Client: What is the target?

Consultant: It is 6,7-dimethyl-8-ribityllumazine synthase, an enzyme of riboflavin biosynthesis, from Bacteria candidate phyla.

Client: Here is the target sequence: MQENVVRGEFKPFNASTYKVGIVVAQFNRDITEAMLKSAVEKASEYQLPEKKLNIYTVPGSIEIPSILQALAKTKEYDCLVAIGCVIRGDTVHFDYVNKLVSEGTQGVSLGHNIPIGFSVLMCESKEQASARVSVGADALVAALESVKVIKEIDARHG

And the starting minibinder, 63 residues long: MLTEEEEEEMEEAFEEFLEIADEIDEIGERMIEEYGYDPYPAKWFAWALKYLLWNRMIRPFLN

Here is the predicted structure of the unmutated complex.
């Protein structure tokens, strides 16, 4: 199956000095735990074993932006990763929850100049979400690669 | 568990929430455009108000 995002061939690099925080929603836990596992396995390829990852849990995806903000305000992290899963229910709340989560995460990232890998699945069914748990790894890579680019920019101006 | 009447009340509360959320978004954009506030603090403030309103108006009906 071909993904909708262009997959660059990112060669893992030594990110052992990067400080990474991960915020994981418990709602749809079987899916979000698989997404977290995907991210943790990928992080080890970048020399970031699980014990070096600072993992925080929240009840649902809608809590993610406020915890990301709290972590960003500490100035202790080079990047963050958001992991969650929202499945459409019987109401129209699905679209608004997704909007609130996405806009909140973007606001934290741009407002604090911190890369945030975004892997909050927004699916019509659990089956669709279960098929896409590897997005956790993709979000982790996006966050680490963004830190690398930021450091390259900083080096040029110093 | 919600009755049909309680589900209607929840939908009405959600519609009210959406109206207020739109007003909050408009205020945030006005802060940026008319008064020159930094976009990201203003957007975060608007987000925080919508999140608090969600917790007051919608979340109680989901439990």
């Amino acid at each position: 199956m071909q993904e909708n995002v262009v997959r660059g061939e990112f060669k893992p690099f030594n990110a052992s000095t990067y400080k990474v925080g991960i915020v994981v929603a418990q709602f749809n836990r079987d899916i979000t735990e698989a997404m977290l596992k995907s991210a943790v396995e990928k992080a080890s390829e970048y020399q970031l074993p699980e014990k070096k990852l600072n993992i925080y849990t929240v009840p649902g995806s809608i809590e993610i932006p406020s915890i990301l903000q709290a972590l960003a305000k500490t100035k202790e992290y080079d990047c963050l990763v958001a992991i969650g899963c929202v499945i459409r229910g019987d109401t129209v709340h699905f679209d608004y929850v997704n909007k609130l989560v996405s806009e909140g995460t973007q606001g934290v990232s741009l407002g604090h100049n911190i890369p945030i890998g975004f892997s909050v699945l927004m699916c019509e069914s659990k089956e669709q979400a279960s098929a896409r748990v590897s997005v956790g790894a993709d979000a982790l890579v996006a966050a680490l690669e963004s830190v690398k680019v930021i450091k390259e920019i900083d080096a040029r101006h110093g | 568990m919600l009755t049909e009447e309680e589900e209607e009340e929840m939908e009405e509360a959600f519609e009210e929430f959406l109206e207020i959320a739109d007003e909050i978004d408009e205020i945030g954009e006005r802060m940026i455009e008319e008064y020159g506030y930094d976009p990201y603090p203003a957007k975060w403030f608007a987000w925080a108000l919508k999140y608090l309103l969600w917790n007051r108006m919608i979340r109680p009906f989901l439990n």

Which site are we discussing?

Consultant: A mostly helical surface around target residues 60–69 and 96–112, together with the loop at 89–93. All structures and binding effects here are inferred by computation, not observed.

Client: The first trial changes the binder by F17L/K50R/Y51F/L62H. What do the original residues touch?

Consultant: That is unknown, because the starting design has no reliable placement on the target. With these changes the modelled interface deteriorates. The variant cannot be placed either, so the start remains the incumbent, our best design so far.

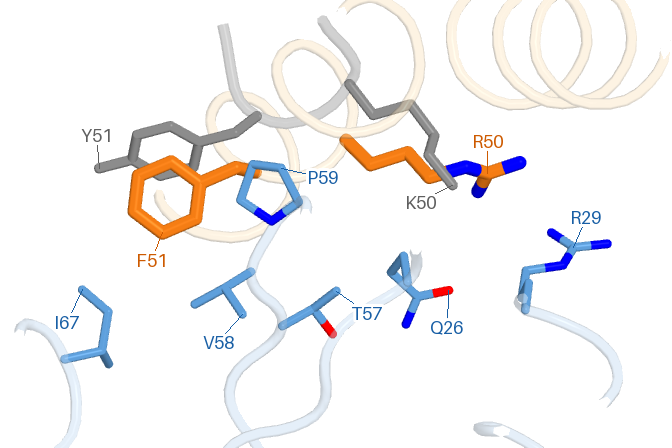
Binder changes Y51F/K50R in an overlay near target Q26, R29 and P59, with old side chains gray, new ones orange and target residues blue. Each close-up shows one of several predicted models, with close polar atoms joined by dashes; the discussion ignores those that don't recur across predictions.

Client: What about Y40F/I58V, both in the binder's second helix?

Consultant: The variant is predicted to bind more weakly. It gives up a hydroxyl and a methyl group, but with no trustworthy pose I cannot tie either to a contact.

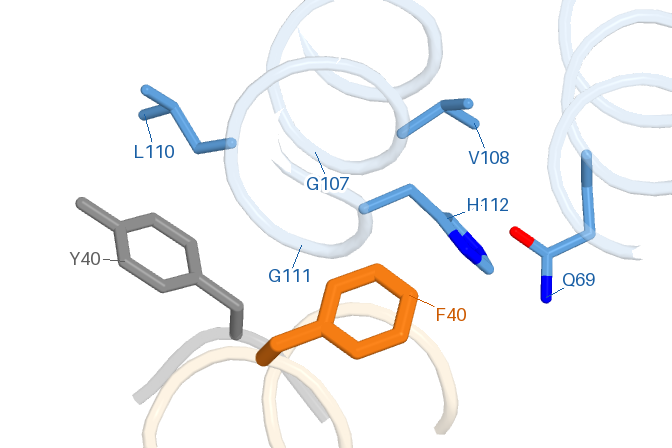
Binder change Y40F beside target Q69, G107 and H112.

Client: And M10L/F14M/A21P/D25N, along the first helix?

Consultant: The modelled interface deteriorates, and the position stays uncertain. Proline can disrupt a helix, though this trial does not isolate it.

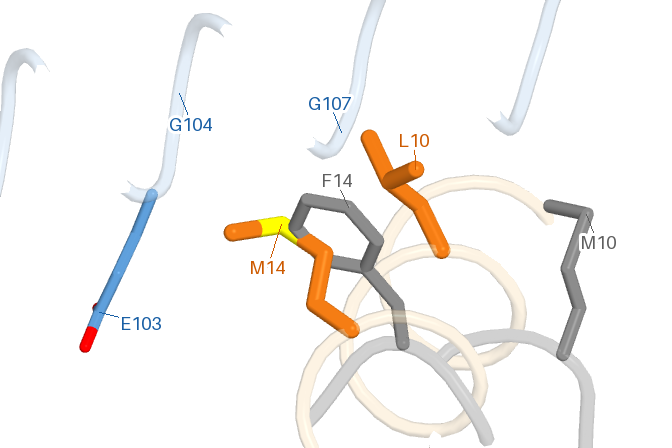
Binder changes F14M/M10L in an overlay near target E103, G104 and G107.

Client: How does F14T/D25Y/Y40T/W47V fare, spanning both helices?

Consultant: Weaker binding is predicted. Three aromatic side chains shrink while one is added, and there is no dependable pose to explain the result.

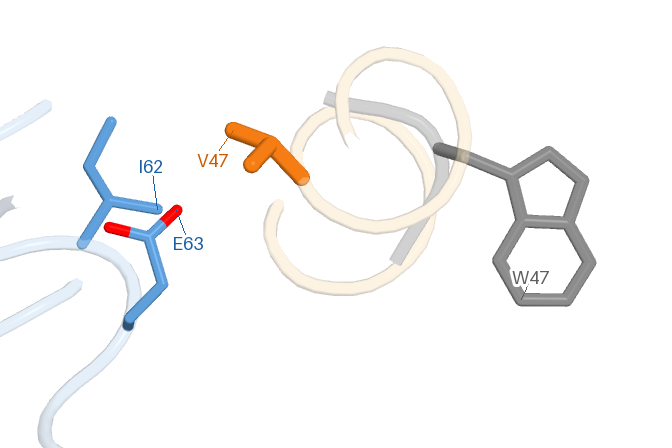
Binder change W47V in an overlay near target I62 and E63.

Client: Suppose the second helix takes W47L/R59E.

Consultant: The modelled interface deteriorates and remains ill defined. I cannot separate the lost ring from the reversed charge.

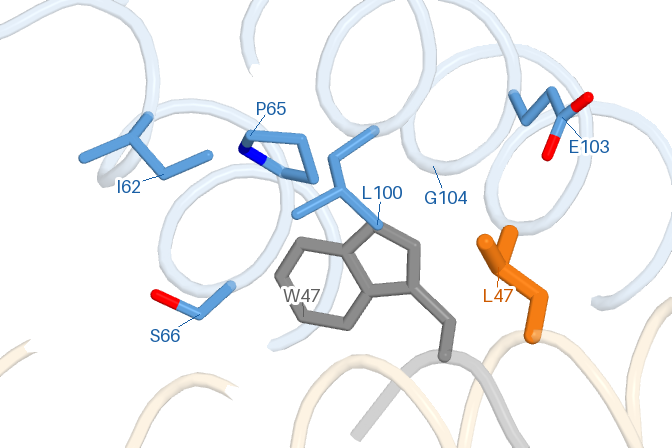
Binder change W47L beside target I62, P65 and L100.

Client: What does M10L/F14I do in the first helix?

Consultant: It is predicted to bind more weakly. Both positions stay hydrophobic, and no reliable contacts emerge to say why.

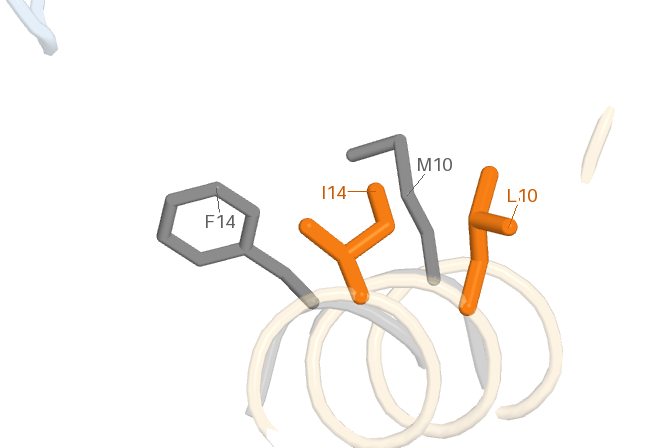
Binder changes F14I/M10L in an overlay, with no target residue near enough to draw.

Client: And F17L/D25F in the same helix?

Consultant: The modelled interface deteriorates relative to the start. Moving an aromatic ring along the helix leaves the binder without a settled position.

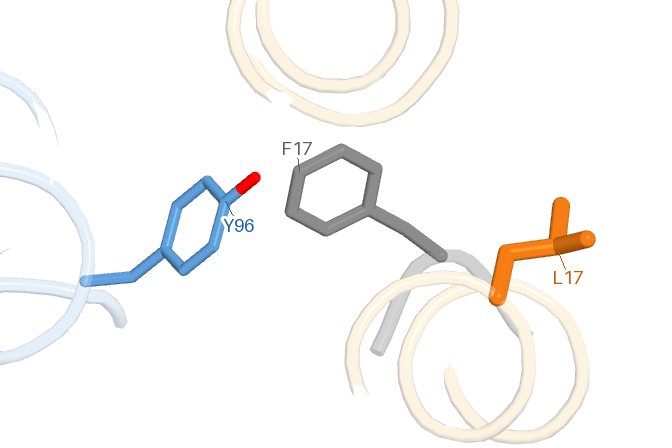
Binder change F17L beside target Y96.

Client: Next is E4P/Y51V/W54Y/L62D, with one change early in the first helix, two in the second and one in the tail.

Consultant: The old residues have no known partners. The modelled interface improves greatly, and this variant becomes the incumbent, with a well-defined pose. Binder V51 rests against target I62 and L100. Binder Y54 sits among target I62, Y96, V97 and L100 and hydrogen-bonds to T91. Binder D62 hydrogen-bonds to target T91 and the backbone of V92, while binder P4 makes no lasting contact.

Smaller side chains at 51 and 54 plausibly fit this hydrophobic patch better, and aspartate can accept hydrogen bonds that leucine cannot. The credit belongs to the four changes as a set.

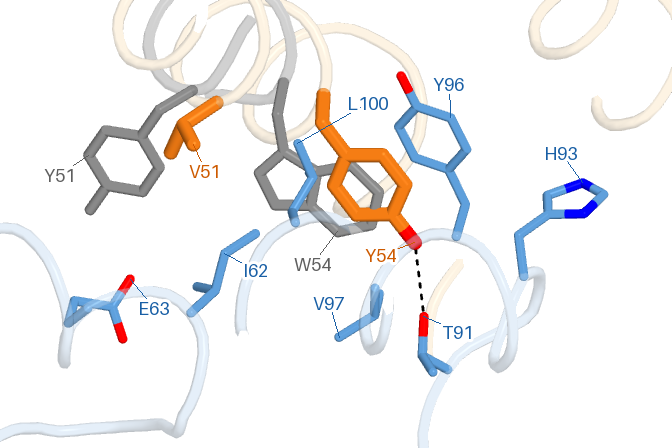
Binder changes W54Y/Y51V among target I62, T91, Y96, V97 and L100.

Client: On that incumbent, what about F14L/F17E/A21P/R59K?

Consultant: Binder F14 lies against target H93 and Y96, F17 also leans on Y96, and A21 just grazes it. Binder R59 forms a salt bridge with target E63. The variant is predicted to bind far more weakly and loses its defined pose. Removing two rings around Y96 may be responsible, as may a proline in mid-helix.

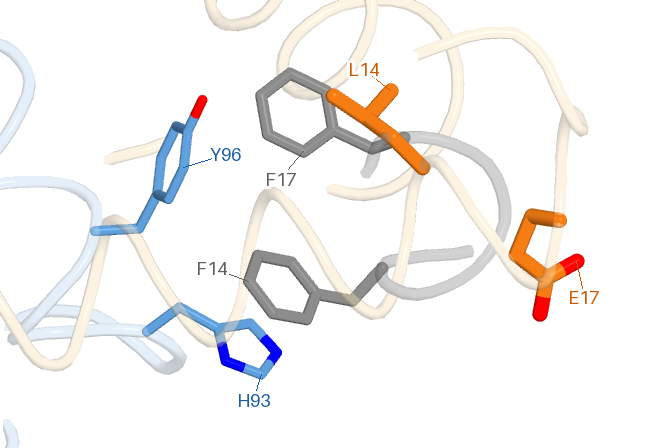
Binder changes F14L/F17E in an overlay beside target H93 and Y96.

Client: How about F17L/D22E?

Consultant: In the first helix, F17 contacts target Y96, while D22 has no regular partner. The modelled interface deteriorates sharply, leaving no reliable placement. I suspect leucine is a poorer match for the tyrosine ring, although D22E is not excluded.

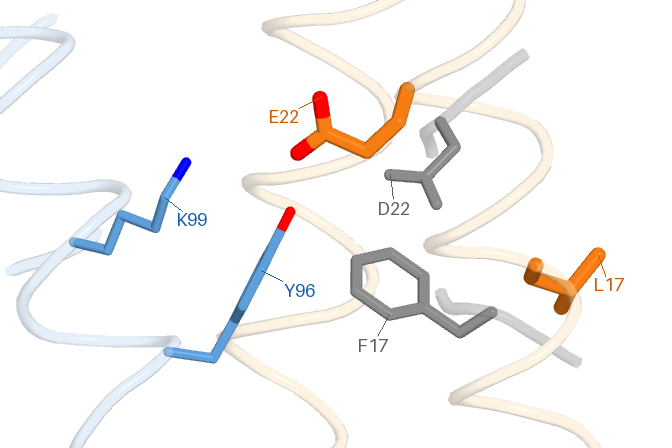
Binder changes F17L/D22E in an overlay beside target Y96 and K99.

Client: What happens with W44A/W47I/F61I/D62R?

Consultant: Binder W44 covers target P65, S66, Q69 and V108. Binder W47 lies over target P65, E103 and G104 and hydrogen-bonds to the backbone of L100. Binder F61 touches target V92, and D62 bonds to the same loop.

Much weaker binding is predicted, and the pose becomes uncertain. The replacements probably cannot supply the tryptophans' broad surfaces or the aspartate's hydrogen bonds, but their separate costs are unknown.

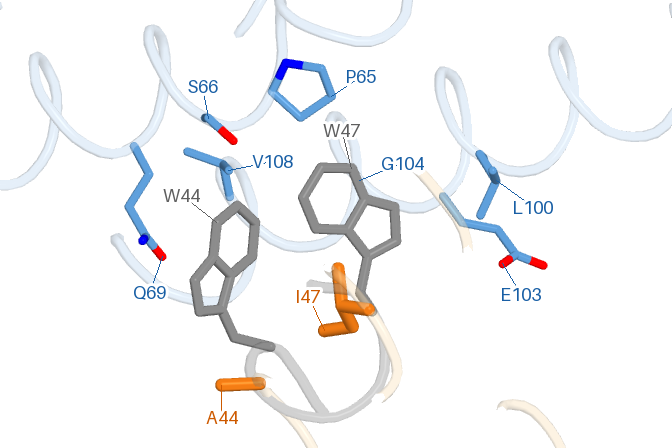
Binder changes W47I/W44A in an overlay beside target P65, Q69, L100 and V108.

Client: And M1G/F17L/Y40H?

Consultant: Binder M1 has no steady partner, and F17 meets target Y96. Binder Y40, in the second helix, hydrogen-bonds to target Q69 and H112 and rests on G107, G111 and H112. The modelled interface deteriorates greatly, with no dependable pose. Two contact positions change together, so either could be at fault.

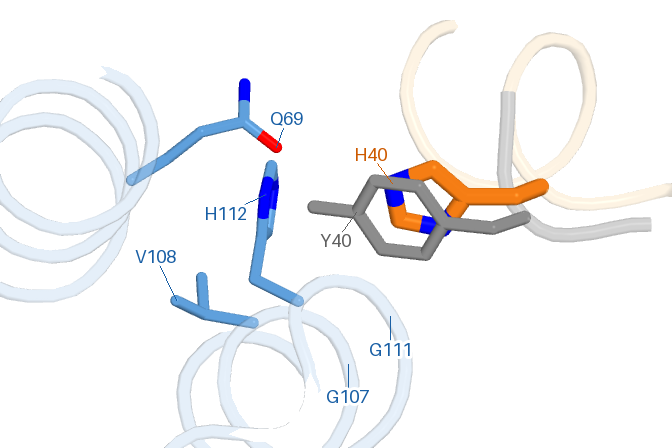
Binder change Y40H beside target Q69, G107, G111 and H112.

Client: What of F17L/E26A/Y40H?

Consultant: F17 and Y40 start with those same contacts, and binder E26 has no lasting one. This variant is predicted to bind far more weakly, again without a clear placement. It shares F17L/Y40H with the previous trial, which points toward one or both of those changes.

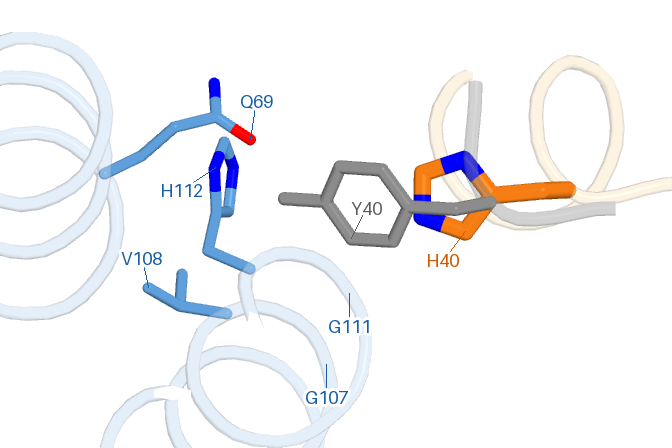
Binder change Y40H near target Q69, V108 and H112.

Client: Then Y40H/P41E?

Consultant: Y40 has its hydrogen bonds to target Q69 and H112, while its neighbour P41 makes no steady contact. The modelled interface improves, and both changes enter the incumbent. Binder H40 lies against target L110 and G111, and binder W47 gains packing on target L100.

The smaller ring or the removal of proline may let the helix settle differently. Histidine is evidently acceptable here alongside E41, which shifts suspicion for the preceding two trials toward F17L.

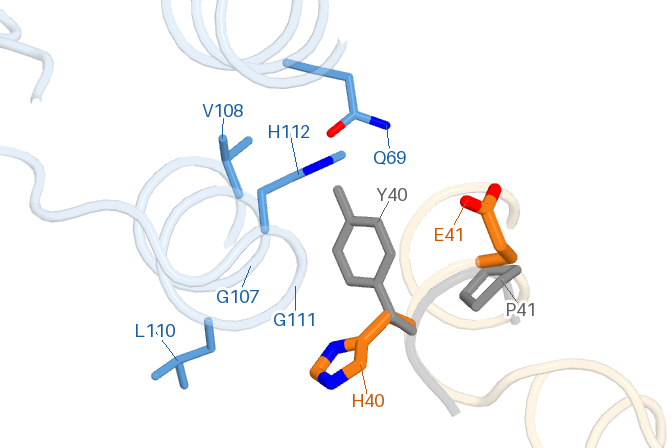
Binder changes Y40H/P41E beside target G107, L110, G111 and H112.

Client: How does F17L/D22E behave on this background?

Consultant: As before, F17 touches target Y96 and D22 has no regular partner. It is predicted to bind more weakly than the incumbent, though it keeps a pose. Binder L17 still reaches Y96, but three contacts disappear: binder V51 with target L100, F61 with target V92, and D62's hydrogen bond to target T91. The phenylalanine may help position the whole binder, though D22E is still a possible contributor.

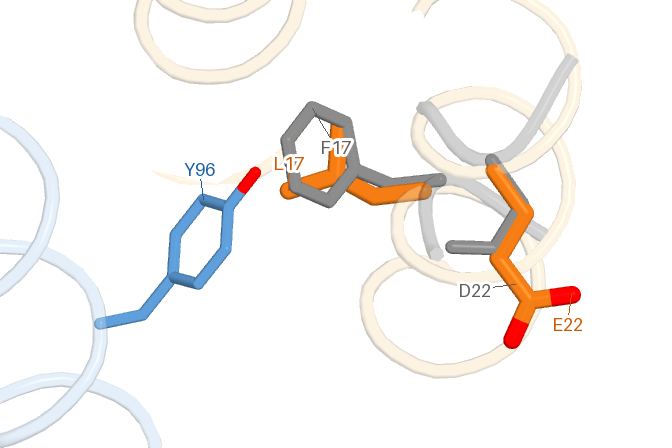
Binder changes F17L/D22E with target Y96.

Client: What about F14L/F17H/R59K/D62N?

Consultant: The two phenylalanines contact target Y96, with F14 also on H93. R59 pairs with target E63, and D62 bonds to target T91 and V92. The modelled interface deteriorates by a large margin.

Binder L14 keeps only target H93, while H17 touches and hydrogen-bonds to target Y96. K59 preserves the salt bridge. N62 retains the bond to the V92 backbone but not to T91, and binder W47 and V51 both lose packing on target L100. The new hydrogen bond apparently cannot offset the reduced hydrophobic contact and looser hold on the loop.

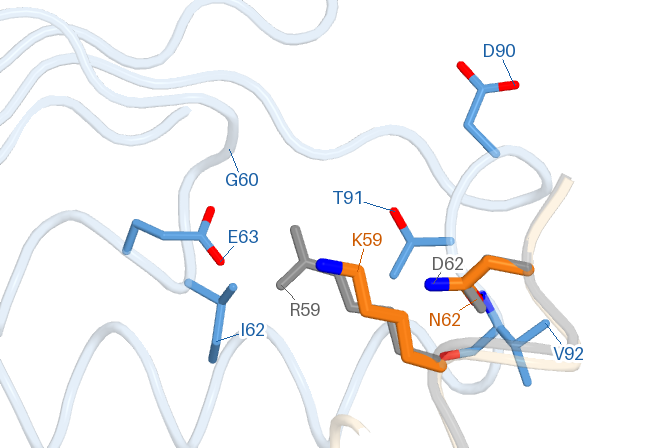
Binder changes D62N/R59K beside target E63, T91 and V92.

Client: And Y37V/A48S/L52A?

Consultant: Y37 is in the binder's connecting loop and the other two are in its second helix, none in steady contact with the target. The variant is predicted to bind more tightly and becomes the incumbent. The new residues make no steady contacts either, so contacts do not explain the gain. An effect on the binder's own shape is possible.

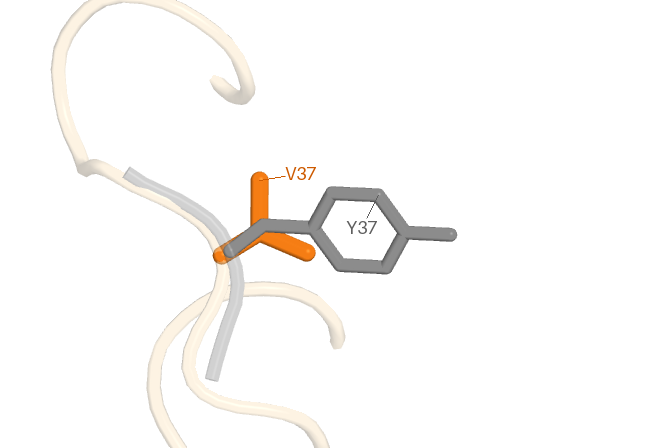
Binder change Y37V, with no target residue near enough to draw.

Client: What does L2V/F14Q/I58V/F61K do?

Consultant: Binder L2 brushes target V92, and I58 brushes V92 and H93. F14 rests on target H93 and Y96, and F61 on V92. The modelled interface deteriorates greatly.

Binder Q14 touches target V92 and H93 but not Y96, V58 still only grazes the loop, and V2 and K61 have no lasting partners. Binder M10 loses the loop, and V51 loses target L100. Binder K50 now reaches L100, and binder N63 meets target F27 and the backbone of D90. These gains probably cannot compensate for replacing two aromatic contacts with polar side chains.

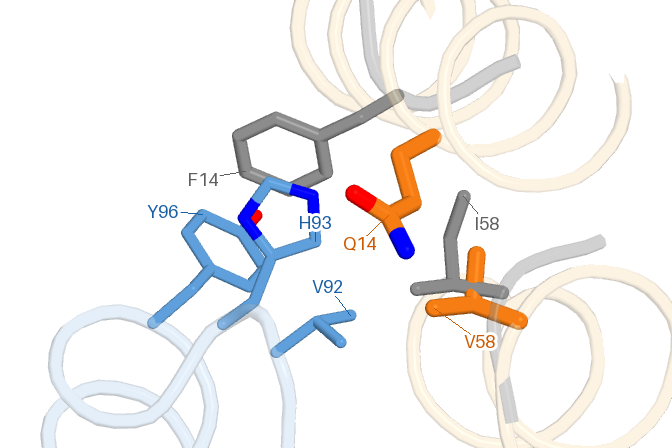
Binder changes F14Q/I58V beside target V92, H93 and Y96.

Client: Which design is best overall?

Consultant: The one combining E4P/Y51V/W54Y/L62D, Y40H/P41E and Y37V/A48S/L52A. It is predicted to bind far more tightly than the start, with a confidently modelled interface.

Its sequence is: MLTPEEEEEMEEAFEEFLEIADEIDEIGERMIEEYGVDPHEAKWFAWSLKVALYNRMIRPFDN

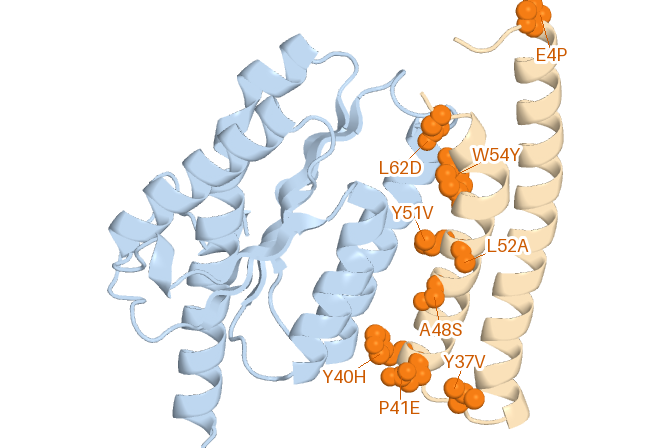
The whole final complex, with the target pale blue, the binder pale orange and side chains that differ from the start as orange spheres.

Client: So what does this target want from a binder?

Consultant: The predictions favor broad hydrophobic coverage with polar anchors at the edges. In the centre, they favor a compact binder V51 and an aromatic Y54 against target I62 and L100. Binder W44 and W47 spread over the surface around target P65. Binder F14, F17 and L18 gather around target Y96, while M10 and F61 cover target V92.

At one edge, binder D62 hydrogen-bonds to target T91 and the V92 backbone, with binder R59 supplying a positive partner for target E63. At the other, binder H40 in the final model hydrogen-bonds to target H112 and the G107 backbone. Binder K50 sits near the like charge of target K99, a possible weakness.

The predictions argue against shrinking the tryptophans, replacing the phenylalanines at 14, 17 and 61 with aliphatic or polar residues, or giving up the aspartate at 62. Since every trial combines changes, these preferences are firmer for groups of residues than for any single position.